The starting design is a nanobody against the HTH-type transcriptional regulator VirS from Gammaproteobacteria. It sits on a largely helical patch of the target, using its framework as well as its three CDR loops. All structures and outcomes described here are predicted, and none rests on a binding measurement.

Target sequence: MTHKARQVLCRLLPQGEPKREAVAQTLHLSQRTLQRRLQEEGTSFQALLDDTRRELAEQYLAQPSMTLLEIAYLLGFADPSNFFRAFRRWFDATPGEYRARLQQMSTVSDARTPECTTQTR

Starting design: QVQLQESGGGLVQAGGSLRLSCAASGSISSFPALGWYRQAPGKEREFVAAINTEGITRYRDSVKGRFTISRDNAKNTVYLQMNSLKPEDTAVYYCAAEDERNGNTTVYWGQGTQVTVSS

Predicted complex (target, then binder):
């Protein structure tokens, strides 16, 4: 369930913060059933949304040309200030500090990470 | 602190064009991201377009191919060229600038300019 819900979240994020109801409807589930199945897998809708946003933020910031305003948009933040607060919570840094940290850690020959595959097709 | 002032809004017929300008009180070359947002009555503010220091642009899907963001660093001005306008583009348009000085991230906003597209 978590993997399917994450795929739906990836599709919905550029349209704004995904509502629990919209994700449940896309999966042909009630909100209660969705919440129960996610809990059985050790997560929640809000935790999954937060984790999905954090993982995508890492991928986007690895691309130096992507702007912070566009990243906030792609992660479904209507107010970019909410993105920056979440970013501080996730990484304990500004996006600029995080990018500098990534450049210093660039000893890996393959920096490819799993992408949110359904959004680009 | 930076002040942003939008201009160029107005009333236009569907299929028409407008060019919005956003004048900054200081150099825009140091901002990692500059962009445009819009807010229609009774709706949340939404992203329209952004441009980085390298000139790379991003757009909301509903405006791709119709809108173009650009900047003129010499004039400290950001532009939004809006072509093939639709009634659904009717909103107050806000200029935004992202700043990471002092170890924090701050977004500066303009006061907005009204765009009205009549059918």
């Amino acid at each position: 369930m978590t993997h399917k819900a994450r795929q739906v979240l990836c599709r919905l994020l550029p349209q704004g913060e995904p509502k629990r109801e919209a994700v449940a409807q896309t999966l042909h589930l009630s909100q209660r059933t969705l919440q129960r199945r996610l809990q059985e897998e050790g997560t929640s809708f809000q935790a999954l949304l937060d984790d999905t946003r954090r993982e995508l933020a890492e991928q986007y910031l690895a691309q130096p040309s992507m702007t912070l305003l566009e990243i906030a948009y792609l992660l479904g933040f209507a107010d970019p200030s909410n993105f920056f607060r979440a970013f501080r919570r996730w990484f304990d840094a500004t996006p600029g500090e995080y990018r500098a940290r990534l450049q210093q850690m660039s000893t890996v020959s393959d920096a490819r990470t799993p992408e949110c595959t359904t959004q680009t097709r | 602190q930076v002040q942003l002032q939008e201009s160029g809004g107005g009333l236009v017929q569907a299929g028409g064009s407008l060019r919005l300008s956003c004048a900054a009180s200081g150099s825009i070359s140091s901002f990692p991201a500059l962009g445009w947002y819009r807010q229609a009555p009774g709706k949340e503010r939404e992203f329209v377009a952004a441009i980085n220091t390298e000139g790379i642009t991003r757009y909301r899907d509903s405006v791709k191919g119709r809108f173009t963001i650009s900047r003129d660093n010499a004039k400290n001005t950001v532009y939004l060229q809006m072509n093939s306008l639709k009634p659904e583009d009717t909103a107050v348009y806000y200029c935004a600038a992202e700043d990471e000085r002092n170890g924090n991230t701050t977004v500066y906003w303009g006061q907005g300019t009204q765009v009205t597209v009549s059918s």

Numbering is sequential along each chain and follows no antibody scheme. The binder's A33, Y37 and F47 gather around target L69, while in CDR2, I56 meets target S65 and R58 forms a salt bridge with target E70. In CDR3, E98, T105 and V107 lie against target F84. The binder's Y37, V107 and W109 cover target P80.

## Trial 1: position 105

What does T to P at position 105, in CDR3, do?

Prediction: It is expected to help greatly, and this variant becomes the working design. Threonine rests only on target F84, whereas proline also reaches L68 and P95. Binder E98 gains a hydrogen bond to the backbone of target L69 as well. The ring probably suits this nonpolar patch while stiffening the loop.

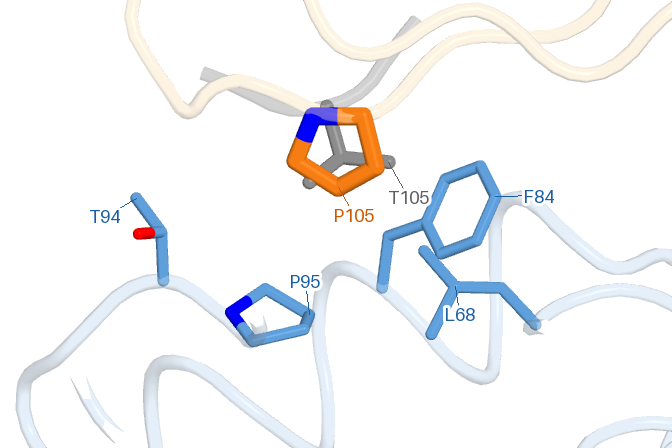
T to P at position 105, with the old side chain gray, the new one orange, and target L68, F84, T94 and P95 blue. In every panel, a dashed line is a polar contact in that particular model; the text counts only contacts that most of the models share.

## Trial 2: position 58

How does R to K at position 58, in CDR2, compare?

Prediction: No real difference is expected, so arginine stays. Lysine still lies against target E70, Y73 and L74, but lacks the salt bridge to E70 and the hydrogen bond to the T120 backbone. It also avoids arginine's close approach to the positive target R121, which may offset those losses.

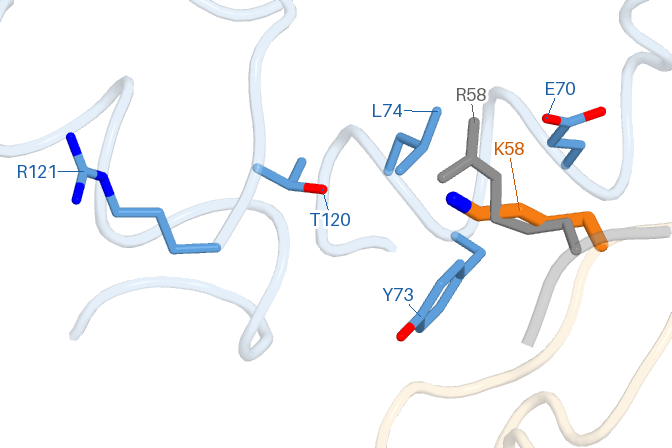
R to K at position 58, beside target E70, Y73, L74, T120 and R121.

## Trial 3: position 58

What follows from R to G at position 58?

Prediction: The effect is expected to be neutral, and the change is not kept. Glycine gives up arginine's interactions and only grazes target T67 and E70. The binder shifts, bringing its F47 onto target E70 and its A50 onto target T67 and L69, perhaps in compensation.

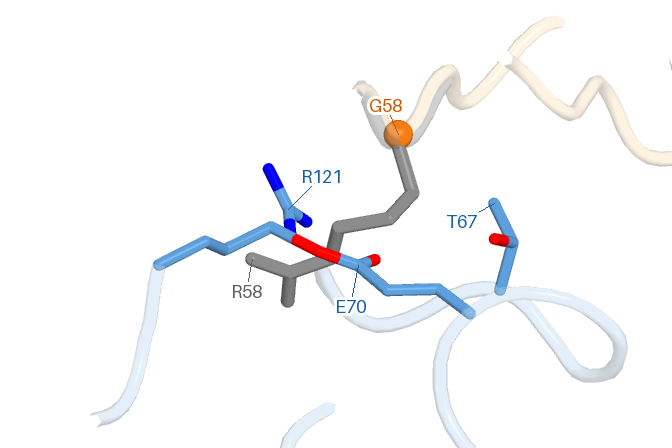
R to G at position 58 near target T67, E70 and R121, with the old binder laid onto the new pose.

## Trial 4: position 103

What is the effect of G to Y at position 103, in CDR3?

Prediction: This change is expected to help, and it joins the working design. Glycine hardly reaches target T94. Tyrosine hydrogen-bonds to it through its own backbone and lies against target G96, E97 and A100, so the large ring appears to cover helix surface that glycine leaves open.

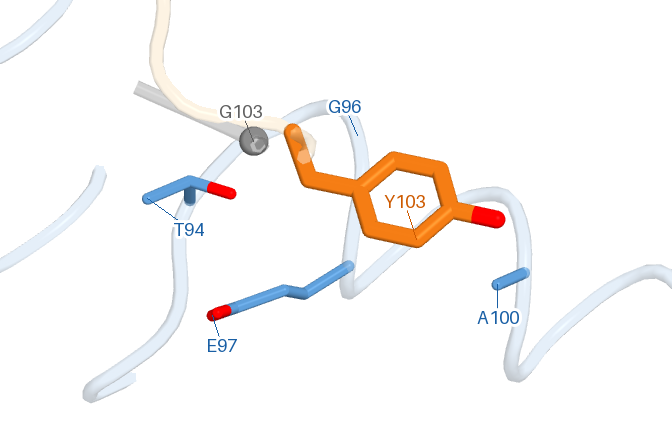
G to Y at position 103, with target T94, G96, E97 and A100.

## Trial 5: position 58

How does the design fare with R to A at position 58?

Prediction: Alanine is expected to hurt badly and is set aside. Of arginine's broad contacts, only packing against target E70 remains. The binder also shifts, and its N52 loses a hydrogen bond to the backbone of target S65. That disturbance may matter more than the missing salt bridge, which lysine and glycine also lack.

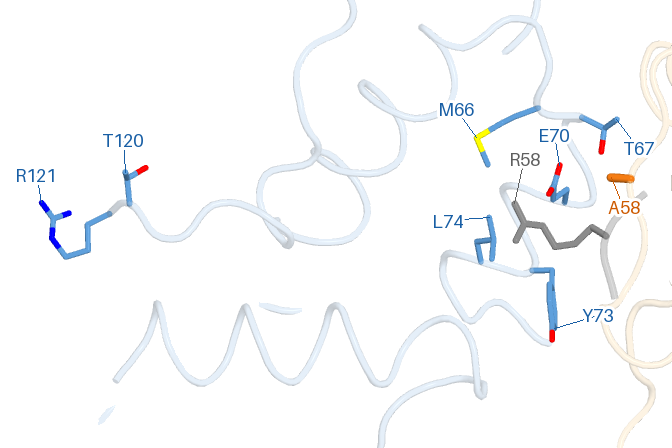
R to A at position 58, among target E70, Y73, L74, T120 and R121.

## Trial 6: positions 104 and 105

What happens when N to H at position 104 accompanies P to A at position 105?

Prediction: Together they are expected to hurt greatly, and neither is kept. Binder N104 only brushes target R88, but P105 rests on target L68, F84 and T94. Neither replacement holds a steady contact. Losing the proline is a plausible cause, though this trial cannot separate the two CDR3 changes.

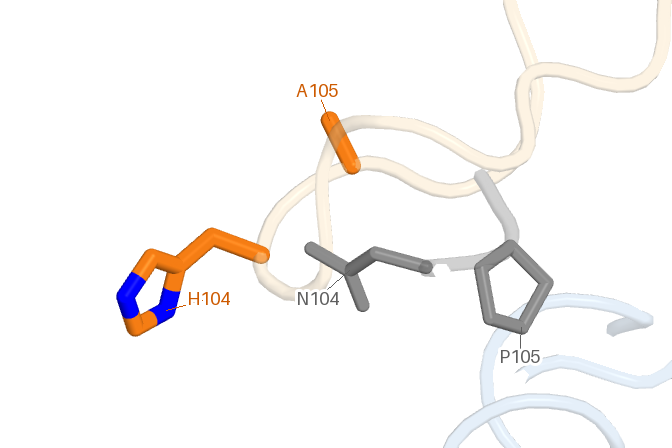
N to H at position 104 and P to A at position 105, with the old binder laid onto the new pose.

## Trial 7: position 105

What about P to L at position 105?

Prediction: Leucine is expected to hurt severely, so proline stays. It still meets target L68 and F84 but misses T94, and binder R58 loses touch with target Y73. Nonpolar character alone seems insufficient here, and proline's compact shape or restricted backbone may be what counts.

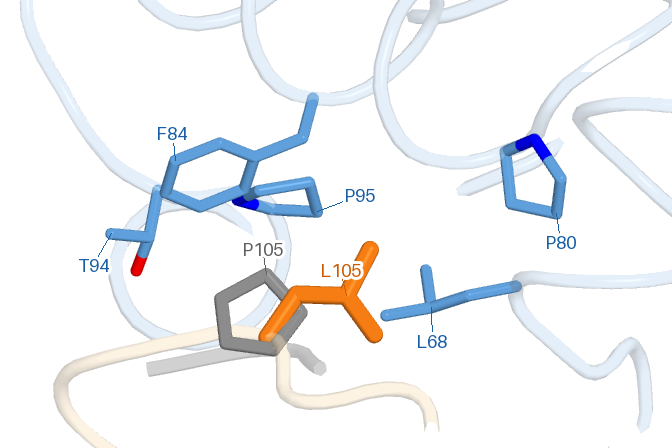
P to L at position 105, with target L68, P80, F84, T94 and P95.

## Trial 8: position 52

What does N to D at position 52, in CDR2, bring?

Prediction: It is expected to hurt a great deal and is dropped. Asparagine hydrogen-bonds to the backbone of target S65. Aspartate is similar in size but charged, and its side chain cannot donate a hydrogen bond, which may explain the result. The variant cannot be placed reliably, so its contacts are unknown.

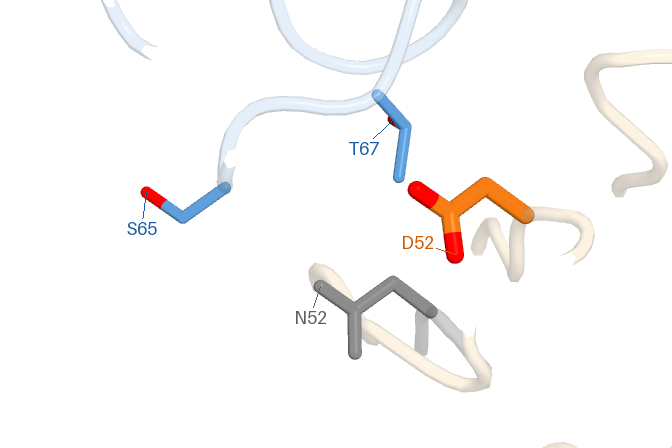
N to D at position 52, near target S65 and T67.

## Trial 9: positions 35 and 59

How do G to F at position 35, in CDR1, and Y to N at position 59, in CDR2, fare together?

Prediction: The pair is expected to hurt heavily, and the working design stands. Binder G35 lightly touches target L69, as binder Y59 does target Y73. Phenylalanine might crowd the interface, or losing tyrosine might unsettle CDR2, but no dependable pose emerges and neither change is tested alone.

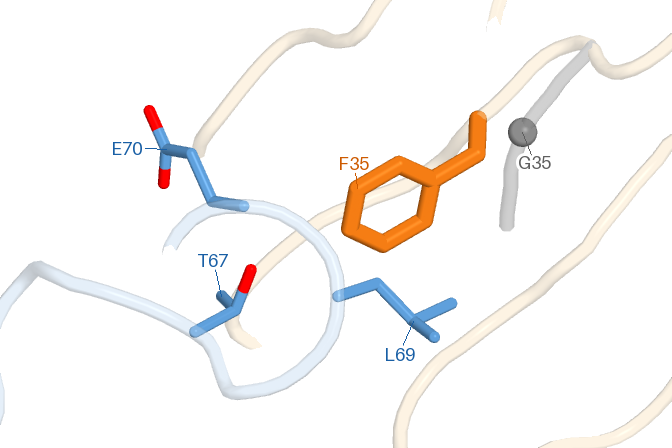
G to F at position 35, with target T67, L69 and E70.

## Trial 10: positions 32 and 98

What comes of P to N at position 32, in CDR1, with E to V at position 98, in CDR3?

Prediction: These changes are expected to hurt and are not carried forward. Position 32 stays at the fringe, near target T67. Valine rests on target L69 and F84 but cannot make glutamate's hydrogen bonds to the L68 and L69 backbone. Binder E100 gains a salt bridge to target R99, apparently too little to compensate. Either change could be responsible.

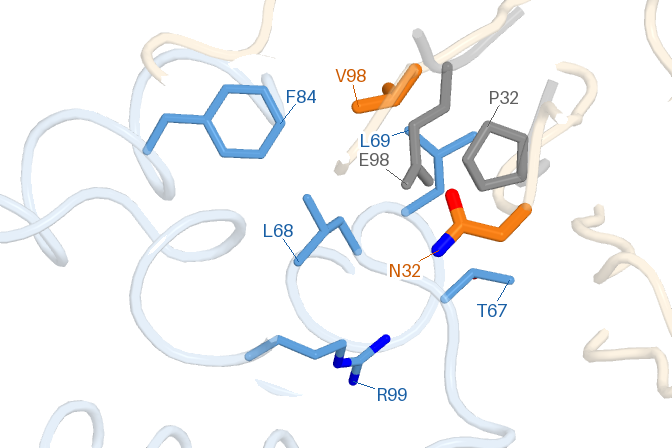
P to N at position 32 and E to V at position 98, with target T67, L68, L69, F84 and R99.

## Trial 11: position 99

What does D to E at position 99, in CDR3, do?

Prediction: It is expected neither to help nor to hurt, so aspartate stays. Neither residue holds a steady target contact. Binder E98 loses its hydrogen bonds to the backbone of target L68 and L69, which suggests that they are dispensable and may not explain trial 10.

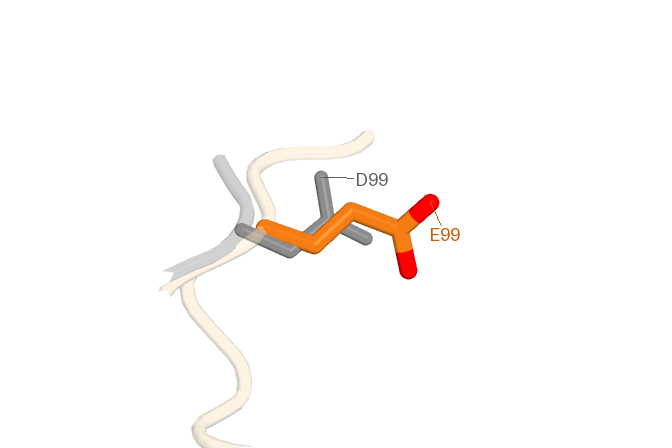
D to E at position 99, with no target residue near enough to draw.

## Trial 12: position 106

How does T to V at position 106, in CDR3, compare?

Prediction: The design is expected to do about as well as before, and threonine remains. These similarly shaped side chains both just skim target F84, so trading a hydroxyl for a methyl probably matters little to the interface.

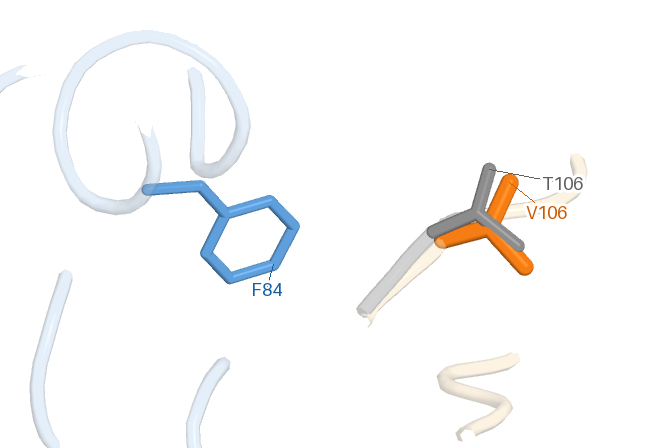
T to V at position 106, beside target F84.

## Trial 13: position 58

What is the effect of R to N at position 58?

Prediction: Asparagine is expected to hurt greatly and is not adopted. It replaces arginine's salt bridge and wide reach with hydrogen bonds to target S65, T67 and E70. However, the binder shifts and its N52 loses the bond to target S65, as in trial 5. The new bonds may come at the price of a poorer overall fit.

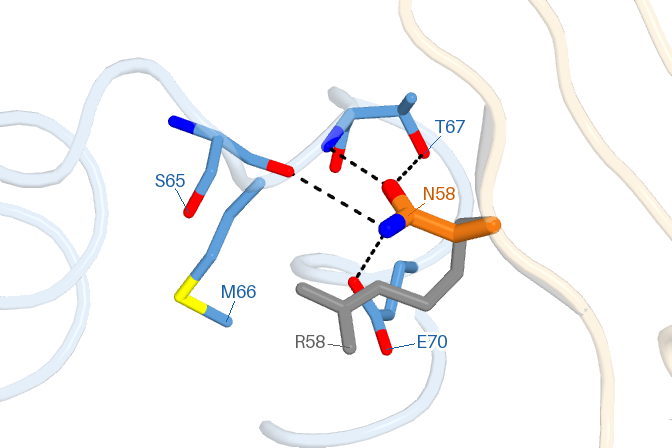
R to N at position 58 near target S65, M66, T67 and E70, with the old binder laid onto the new pose.

## Trial 14: positions 58 and 99

What happens when R to A at position 58 is paired with D to E at position 99?

Prediction: The combination is expected to help, and both changes enter the working design. Alanine again touches only target E70, but now binder F47 also settles against that residue, and binder N52 keeps its bond to target S65. Binder E99 has no lasting target contact. Separately, the alanine is very unfavorable and the glutamate neutral, so the benefit belongs to the pair, for reasons the contacts do not fully explain.

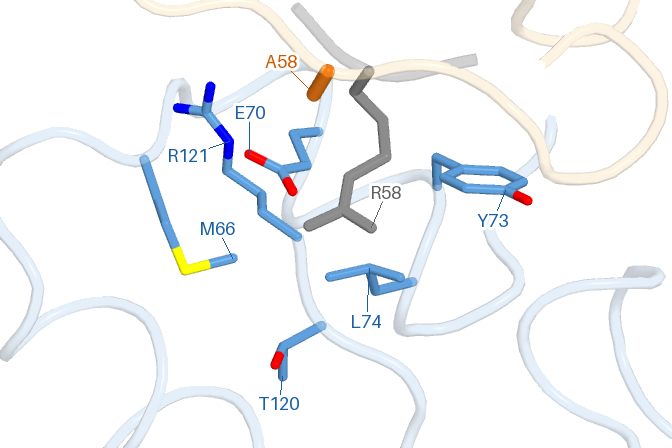
R to A at position 58, with target M66, E70, Y73, L74, T120 and R121.

## Trial 15: positions 56 and 105

How does the design respond to I to R at position 56, in CDR2, plus P to L at position 105?

Prediction: This pairing is expected to hurt badly and is discarded. Where isoleucine only brushes target S65, arginine lies against S65 and M66 and forms a salt bridge with E70. Leucine keeps target F84 and adds L68 and P95, but again misses T94. Trial 7 makes leucine the likelier cause, leaving arginine's own effect unknown.

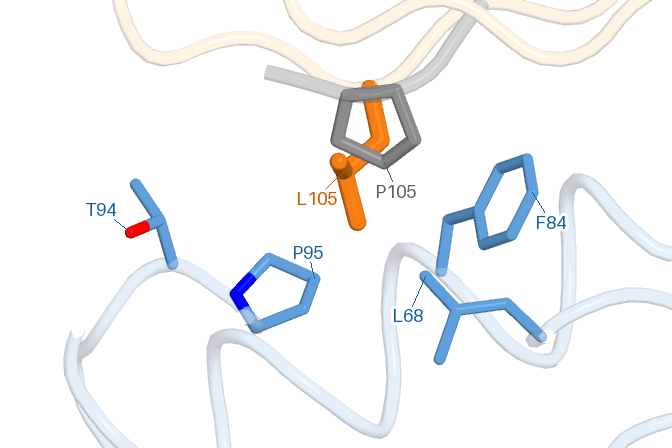
P to L at position 105, with target L68, F84, T94 and P95.

## Trial 16: position 107

What follows from V to A at position 107, in CDR3?

Prediction: The smaller residue is expected to hurt severely, so valine stays. Valine fits against target P80 and F84, while alanine scarcely reaches them. Trimming the branched side chain probably leaves this nonpolar surface poorly covered.

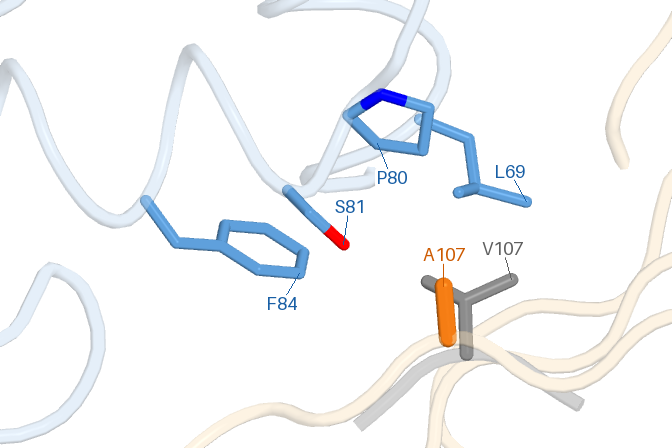
V to A at position 107, with target L69, P80, S81 and F84.

## Trial 17: position 52

What does N to Y at position 52 do?

Prediction: Tyrosine is expected to hurt greatly, and asparagine is retained. The bulky ring may not fit where asparagine bonds to the backbone of target S65, although the variant's placement is too uncertain to show this.

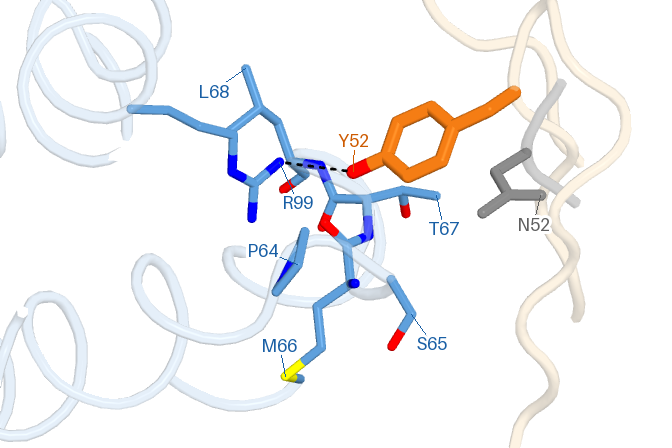
N to Y at position 52, near target P64, S65, M66, T67, L68 and R99.

## What the predictions favor

The best design overall comes from trial 14 and is predicted to be far better than the start. It carries T to P at position 105, G to Y at position 103, R to A at position 58 and D to E at position 99.

Final design: QVQLQESGGGLVQAGGSLRLSCAASGSISSFPALGWYRQAPGKEREFVAAINTEGITAYRDSVKGRFTISRDNAKNTVYLQMNSLKPEDTAVYYCAAEEERNYNPTVYWGQGTQVTVSS

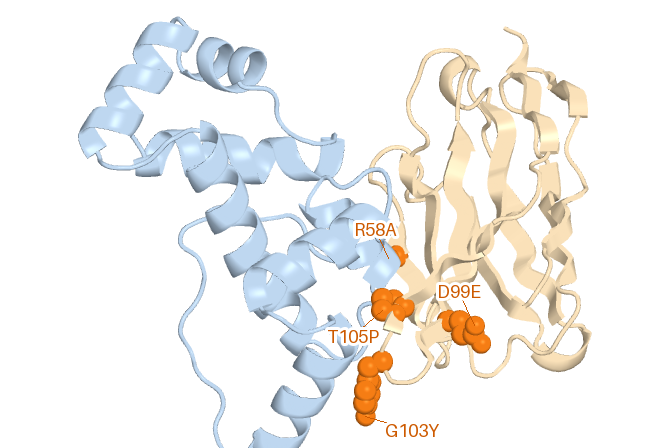
The whole final complex, with the target pale blue, the binder pale orange and the side chains that differ from the start as orange spheres.

In this confidently modelled interface, the binder's A33, F47, A50 and E98 surround target L69, its Y37 and W109 meet target P80, and its F47, R60 and D61 engage target Y73. Most of these binder positions are never varied, so their preferences remain open.

In CDR3, the predictions favor proline at 105 against target F84 and T94, a branched nonpolar valine at 107 over target P80 and F84, and an aromatic tyrosine at 103 along target G96, E97 and A100. In CDR2, they favor the small neutral amide of N52, bonded to the backbone of target S65. Binder position 58 depends on context: it needs no salt bridge, but alanine is favored there only alongside glutamate at binder position 99.

The predictions argue against leucine at 105, alanine at 107, aspartate or tyrosine at 52, and changes at 58 that cost the binder's N52 its bond to the target, even when they add hydrogen bonds of their own.